# Fitting a minibinder to an Armatimonas acetyltransferase

How can a small protein grip a surface where modest hydrophobic side chains lie among carboxylates? Covering the first is favorable, but taking water away from the second is costly. That was the problem posed by this site on a GNAT superfamily N-acetyltransferase from Armatimonas.

Here is the target: MMTFTISTDRARLDFAVIYAYLTQESYWAQGISEELQRRAIENSVCFGVYADGTGEQVGFARLITDHATFAYLCDVFILPAFQGRGLGKQLMSEIEAYLLPLGCRRWGLVTKDAHTLYEKFGFEVELTGRWMTRKFSDIYTR

And here is the starting binder, 93 residues long: GEERARRLLQPKPMLEVFKRLFPRVLREHDPRGEISKKDKRALFWFVYIAFRRLLRGLPVEGMTAPALSERLVRMGRAMARTIAREFLELLRQ

Modelled complex:
């Protein structure tokens, strides 16, 4: 039986896997430069998912947080060959365990098609209209 | 020389080499085109992380860029059959 470890140890991150997957498969990170992606990782709490037998990174998540009041979850993925094994839920359990002791009043994320997963961890669609954004849609394609 | 060889191991050049290699791996293992689009996508990333693992351990000292390129081609061919077999076994689970 294949087993996995989830870790925030930055030294274990495989940038090439993270960058390749996000730029090739995500709808949100296409066109980001290597320099900008490294800066995002350096200034975030990053979770790696690792196959124990090989040590290979097979998943990722990133938290933007002040460790006190707010946390934004983004760039969540499990490589397709490893999907369907409950790793997304396992990763979210580790993220929850990390965040709960911090006492952040609000956790946020944006998702296109994973609402069912995040709802299991208490996330709700924001309907008050108080959340405002400003988006620079072409910033990576210049 | 050696500095130019190291640049080939950067994320973008490495992914581009793999993207050229992968169709060959797929044709060798699935000549009838029977693997689904979903499984091809999963196979792509499964082979890519194995390819990445092999490249991280590759010594580049004293190696020219052409020599590294030839070695990468040989490594890709050598691992195609093994990795495809491992992936098919993963699918059966």
């Amino acid at each position: 039986m294949m087993t996995f470890t989830i870790s925030t140890d930055r030294a274990r991150l495989d940038f090439a896997v993270i960058y390749a997957y996000l730029t090739q498969e995500s709808y949100w990170a296409q066109g980001i430069s290597e320099e900008l992606q490294r800066r995002a990782i350096e200034n975030s709490v990053c979770f790696g998912v690792y196959a124990d037998g090989t040590g290979e990174q097979v998943g990722f998540a990133r938290l933007i947080t002040d460790h006190a009041t707010f946390a934004y979850l983004c760039d969540v993925f499990i490589l397709p060959a490893f999907q369907g094994r409950g790793l997304g839920k396992q990763l979210m359990s580790e993220i929850e365990a990390y965040l709960l002791p911090l006492g952040c009043r609000r956790w946020g994320l944006v998702t296109k098609d994973a609402h069912t997963l995040y709802e299991k961890f208490g996330f709700e669609v924001e309907l008050t209209g108080r959340w405002m954004t400003r988006k620079f849609s072409d910033i990576y394609t210049r | 020389g050696e500095e130019r060889a190291r640049r080939l191991l950067q994320p973008k050049p490495m992914l581009e080499v793999f993207k050229r290699l992968f169709p060959r791996v797929l044709r060798e293992h699935d000549p009838r085109g029977e693997i689904s689009k979903k499984d091809k996508r999963a196979l792509f990333w499964f082979v890519y992380i194995a390819f990445r693992r092999l490249l991280r351990g590759l010594p580049v000292e004293g190696m020219t860029a052409p020599a590294l390129s030839e070695r990468l081609v040989r490594m890709g061919r050598a691992m195609a059959r093994t990795i495809a077999r491992e992936f098919l076994e993963l699918l059966r689970q």

Every structure and outcome was computed rather than measured, by predicting interfaces and comparing them. All substitutions were in the binder, and I will identify target residues as such.

## The flanks of helices 2 and 3

We begin with Leu15→Phe + Arg53→Ala. Leu15 lay against target Ala20 and Gln24, and Arg53 formed a salt bridge with target Glu56. The prediction came out about level, so the starting design stayed. Phenylalanine kept leucine's partners, while alanine gave up the bridge, which apparently was dispensable in this pairing.

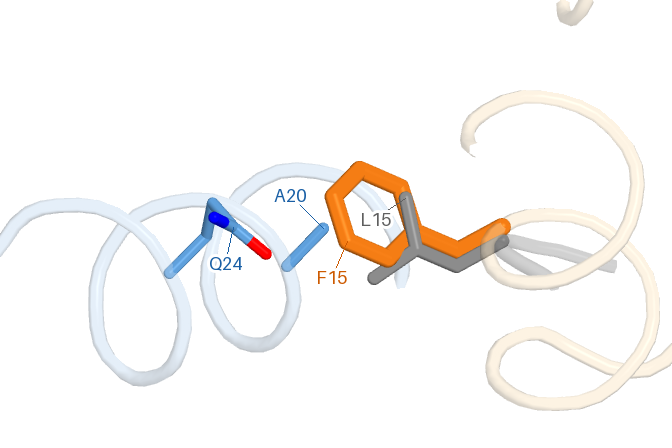
Leu15→Phe is shown beside target Ala20 and Gln24, with the old side chain gray, the new one orange and the target's residues blue. These views use one predicted model apiece and draw its polar contacts as dashes; the text counts only contacts that most of the models share.

Leu15→Gln + Arg53→Asn altered the same contacts. This candidate came out behind, with no reliable placement on the target. Perhaps polar glutamine made a poor cover for target Ala20.

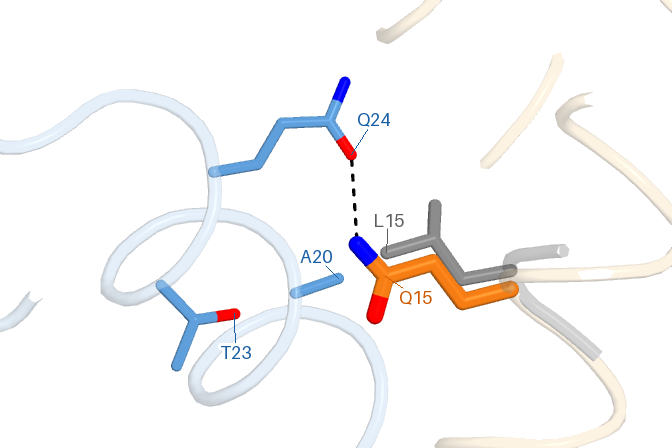
Leu15→Gln appears with target Ala20, Thr23 and Gln24.

## The face of helix 3 and its neighbors

Next came Lys19→Tyr + Ala42→Tyr + Trp45→Tyr + Arg56→Asn. Lys19 hydrogen-bonded to target Gln24, Ala42 touched target Pro80 and Ala81, and Arg56 paired with target Asp14. Trp45 spanned target Ala20, Tyr21, Gln24, Leu79 and Pro80, and hydrogen-bonded to target Glu25. The prediction put this candidate behind and left its position uncertain. Tyrosine may have lacked the indole's reach, though any of the four could have been responsible.

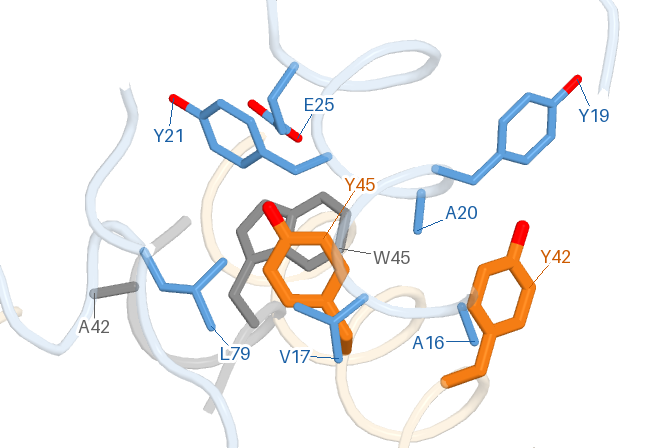
Trp45→Tyr + Ala42→Tyr is drawn with target Ala20, Tyr21, Glu25 and Leu79.

Leu15→Phe + Lys19→Gly + Arg41→Ser + Ala50→Gly replaced two neighbors of target Gln24, an arginine bonded to target Tyr21 and Glu25, and an alanine grazing target Glu56. It fell behind, without a dependable pose. Lost polar bonds and glycines loosening the helices were both plausible causes.

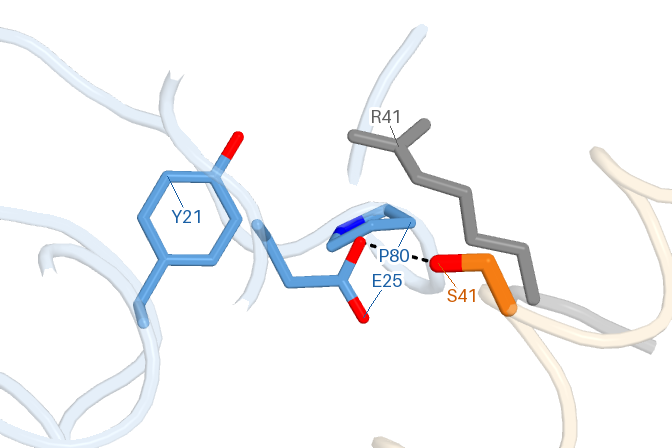
Arg41→Ser appears with target Tyr21, Glu25 and Pro80.

Trp45→His + Phe46→Ile changed the central tryptophan and a ring resting on target Ala81 and Phe82. The pair came out behind and could not be placed with confidence. Smaller side chains probably covered less hydrophobic surface.

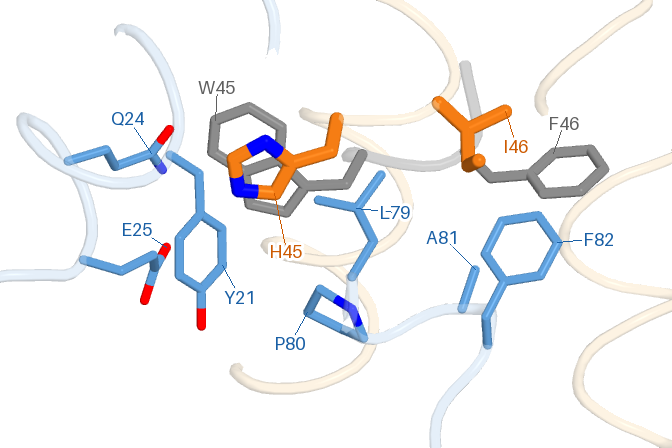
Trp45→His + Phe46→Ile is shown with target Tyr21, Glu25, Pro80 and Phe82.

In Tyr48→Asp + Leu90→Phe, the tyrosine had covered target Val17 and Ala20, and the leucine target Ala81. This candidate trailed the starting design, its docking unresolved. A carboxylate facing that nonpolar patch was a likely liability.

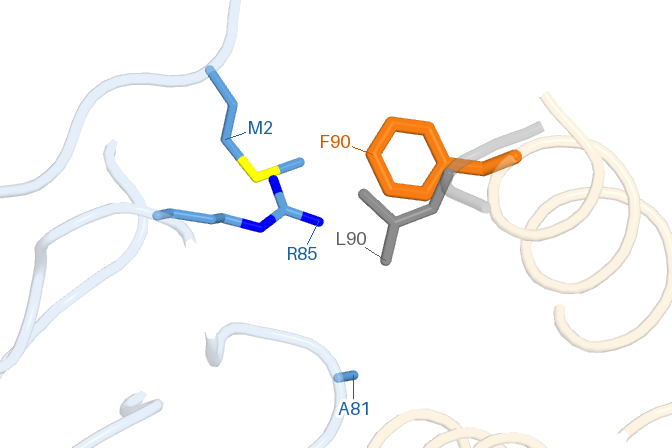
Leu90→Phe appears with target Met2, Ala81 and Arg85.

## The rim and the binder's body

Now consider Pro11→Leu + His29→Phe + Thr64→Gly + Thr82→Val. Pro11 touched target Phe15, Ala16 and Glu34; the others made no lasting contact. The candidate came out far ahead and became the best design so far, carrying all four forward. Leu11 also reached target Tyr19, Gly64 brushed target Met2 and Phe82, and Tyr48 and Arg53 gained hydrogen bonds to the target's backbone. Glycine may have let its loop settle, or the hydrophobic replacements may have steadied the fold, but no substitution was isolated.

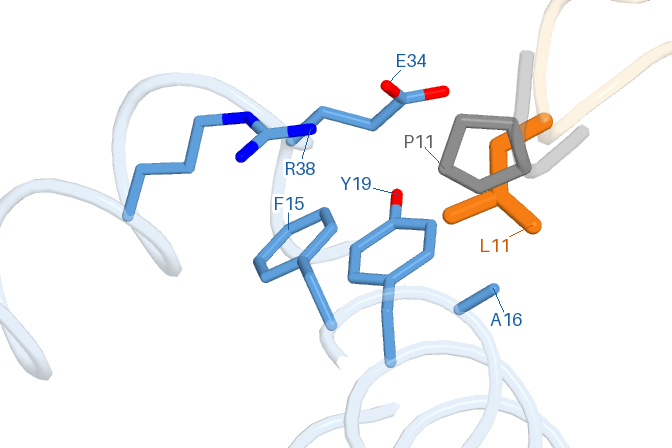
Pro11→Leu is drawn with target Phe15, Ala16, Tyr19 and Glu34.

## The acidic edge

Leu15→Phe + Arg53→Glu changed the leucine on target Ala20 and Gln24, and an arginine now holding both target Glu56 and the backbone of target Thr54. It came out behind the best design so far. Phe15 kept the same neighbors, but Glu53 put a negative charge beside target Glu56, suggesting repulsion.

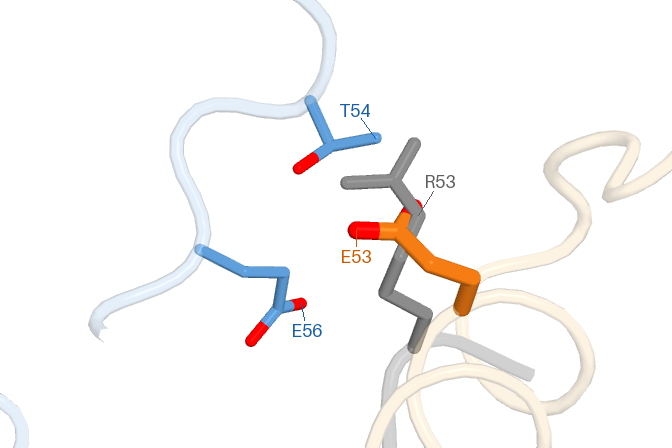
Arg53→Glu appears with target Thr54 and Glu56.

Phe46→Ile + Arg53→His replaced that arginine and a ring now only skimming target Ala81 and Phe82. The prediction placed it far behind. Ile46 rested on target Phe82, but histidine scarcely reached target Thr54 and Glu56. Losing arginine's bonds probably mattered more in this background than at the start.

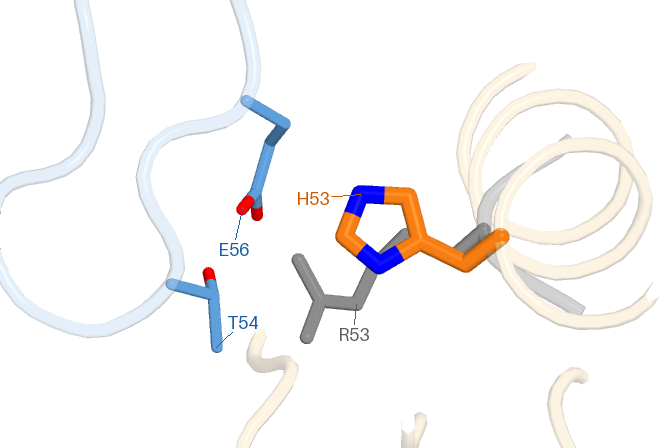
Arg53→His is shown with target Thr54 and Glu56.

## Across the target's loop and helix

In Ala42→Val + Ala67→Val, both alanines had touched target Ala81, with Ala67 also making a backbone-to-backbone hydrogen bond to it. This candidate landed far behind, with no trustworthy pose. Branched side chains may have crowded that close approach.

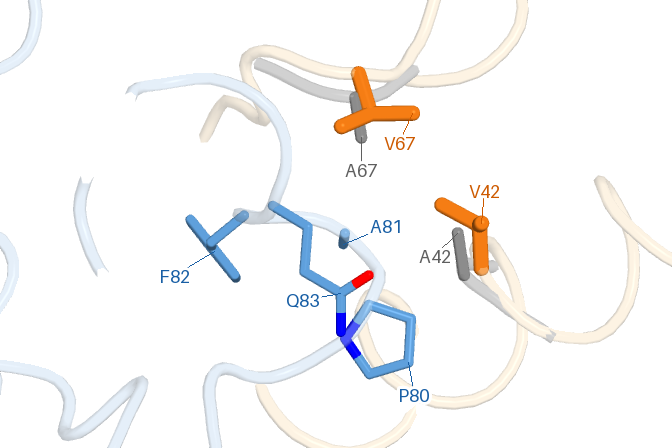
Ala42→Val + Ala67→Val appears with target Pro80, Ala81 and Phe82.

Ala42→Gly + Arg52→Phe changed the alanine on target Pro80 and Ala81, and an arginine that paired with target Asp14 and touched target Ala16. The result was roughly a tie, and neither was kept. Glycine made only faint contact, and Phe52 stayed on target Ala16. Arg56 took over the bridge to target Asp14, possibly compensating.

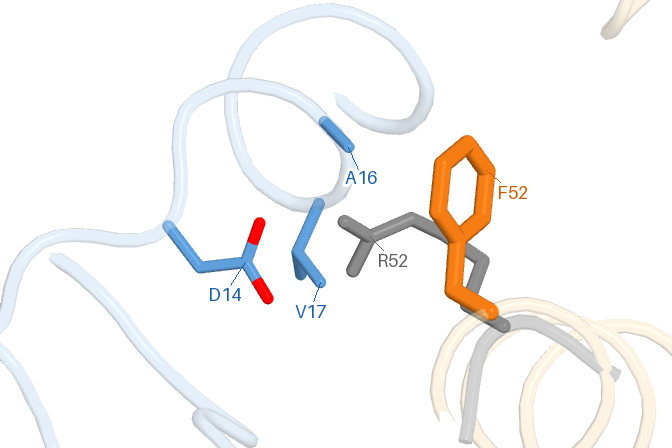
Arg52→Phe is drawn with target Asp14, Ala16 and Val17.

Leu11→Gly + Trp45→Ser + Arg52→Asn + Met63→Ser replaced the leucine over target Phe15, the central tryptophan, the partner of target Asp14 and a methionine grazing target Thr54. It came out far behind. Ser45 and Ser63 found hydrogen bonds to the target's Ala81 backbone and Glu56, respectively, but these seemingly could not repay the lost packing.

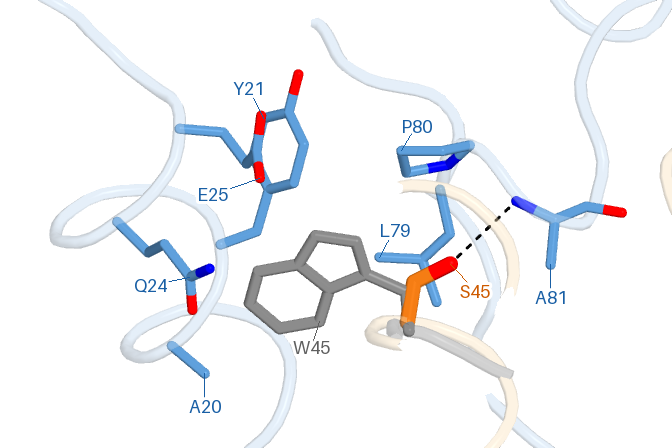
Trp45→Ser appears with target Tyr21, Glu25, Leu79 and Ala81.

Leu11→Pro + Ile35→Val changed that same leucine and a loop residue without steady target contact. This pair came out ahead, and both entered the best design so far. Pro11 touched target Phe15, Ala16 and Glu34, but not target Tyr19, and Tyr48 lost its hydrogen bond. The contacts did not explain the gain, though the result suggested that Leu11 had been unnecessary for the earlier advance.

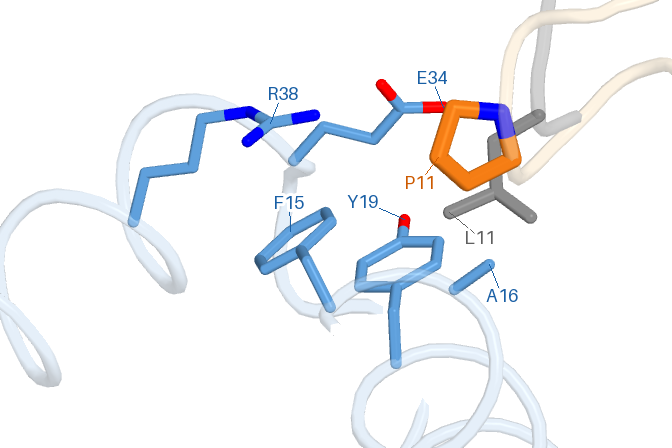
Leu11→Pro is shown with target Phe15, Ala16, Tyr19 and Glu34.

## The binder's loop around position 66

In Tyr48→Leu + Pro66→Leu, the tyrosine had covered target Val17 and Ala20, and the proline target Met2, Phe82 and Arg85. The candidate fell far behind. Neither leucine held a steady contact, suggesting that hydrophobicity alone could not replace those ring shapes.

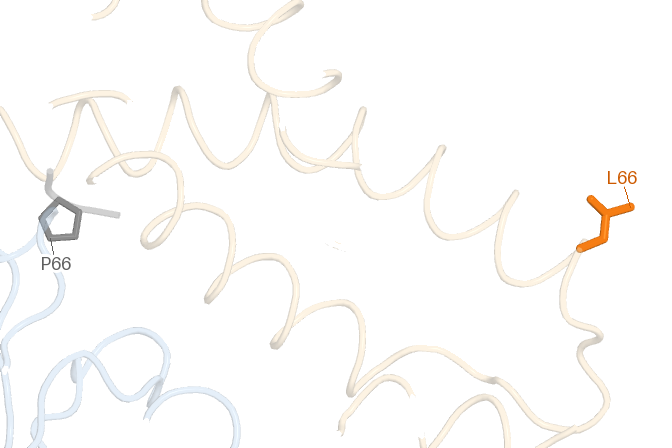
Pro66→Leu is shown with the old binder laid onto the new pose, and no target residue near enough to draw.

Glu16→Lys + Ala42→Ile + Ala65→Ser + Pro66→Asp changed a glutamate brushing target Gln24, two alanines on target Ala81, and that proline. The prediction left it far behind. Asp66 paired with target Arg85 but abandoned target Met2 and Phe82, and Ala67 lost its backbone hydrogen bond. The loop's shape probably mattered more than the new salt bridge.

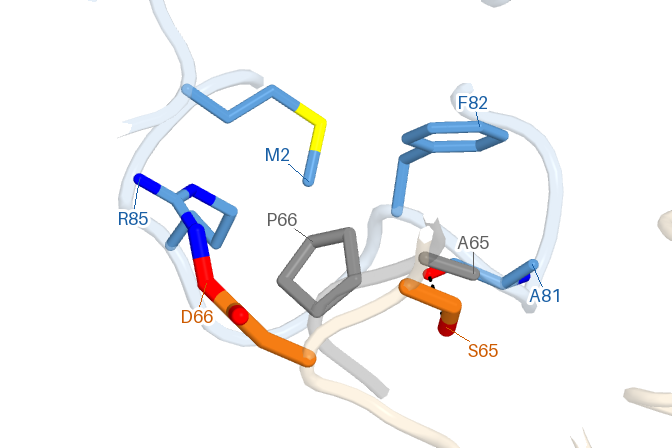
Ala65→Ser + Pro66→Asp appears with target Met2, Ala81, Phe82 and Arg85.

Arg41→Pro + Ala42→Ile + Ala65→Met + Pro66→Arg replaced the partner of target Tyr21 and Glu25, along with the same alanines and proline. It came out far behind, with no reliable docking to inspect. Proline may have disturbed helix 3, and the bulkier residues may have clashed.

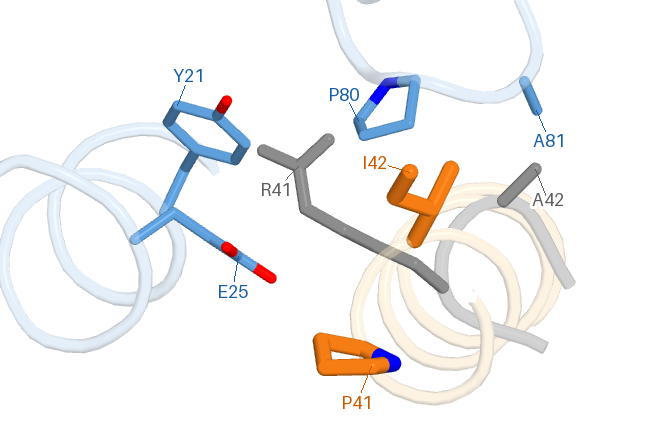
Arg41→Pro + Ala42→Ile is laid onto the earlier design's pose, beside target Tyr21, Glu25, Pro80 and Ala81.

Ala42→Tyr + Pro66→Trp revisited the alanine on target Pro80 and Ala81 and the proline on target Met2, Phe82 and Arg85. This candidate ranked far behind. Trp66 reached target Phe4 and Leu87 but left target Phe82, while Arg41 lost its bond to target Tyr21. The added bulk likely shifted the fit.

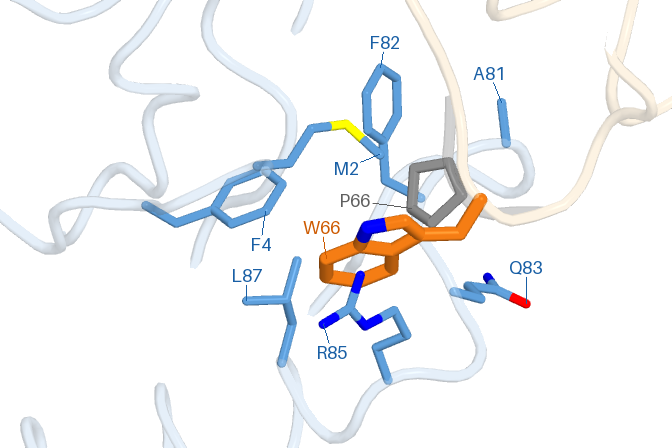
Pro66→Trp is drawn with target Met2, Phe4, Phe82, Arg85 and Leu87.

## The whole interface

The best design overall carried His29→Phe + Ile35→Val + Thr64→Gly + Thr82→Val, and came out far ahead of the start in the prediction.

Here is its sequence: GEERARRLLQPKPMLEVFKRLFPRVLREFDPRGEVSKKDKRALFWFVYIAFRRLLRGLPVEGMGAPALSERLVRMGRAMARVIAREFLELLRQ

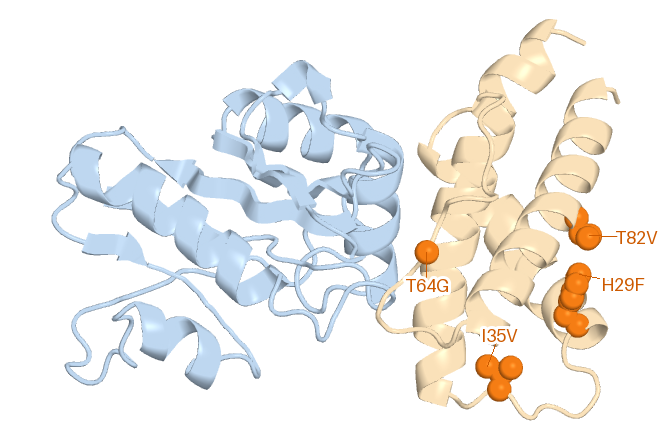
The final complex shows the target in pale blue and the binder in pale orange, with side chains that differ from the start as orange spheres.

So what does this target want? The predictions favored a hydrophobic center: Trp45 between the target's helix and loop, Tyr48 over target Val17 and Ala20, and Ile49 on target Leu79 and Phe82, with Pro11 and Leu15 alongside. Around it they favored positive charges, with Arg41 at target Glu25, Arg53 at target Glu56, and an arginine within reach of target Asp14. Near target Ala81 and Phe82 they preferred compact residues: Ala42, Ala65, Pro66 and Ala67.

Since substitutions always came in groups, these preferences remain inferences. The predictions disfavored candidates that shrank Trp45, enlarged Ala42, replaced Pro66, or put an acid at binder position 48 or 53. They favored keeping the main contacts and adjusting the scaffold behind them.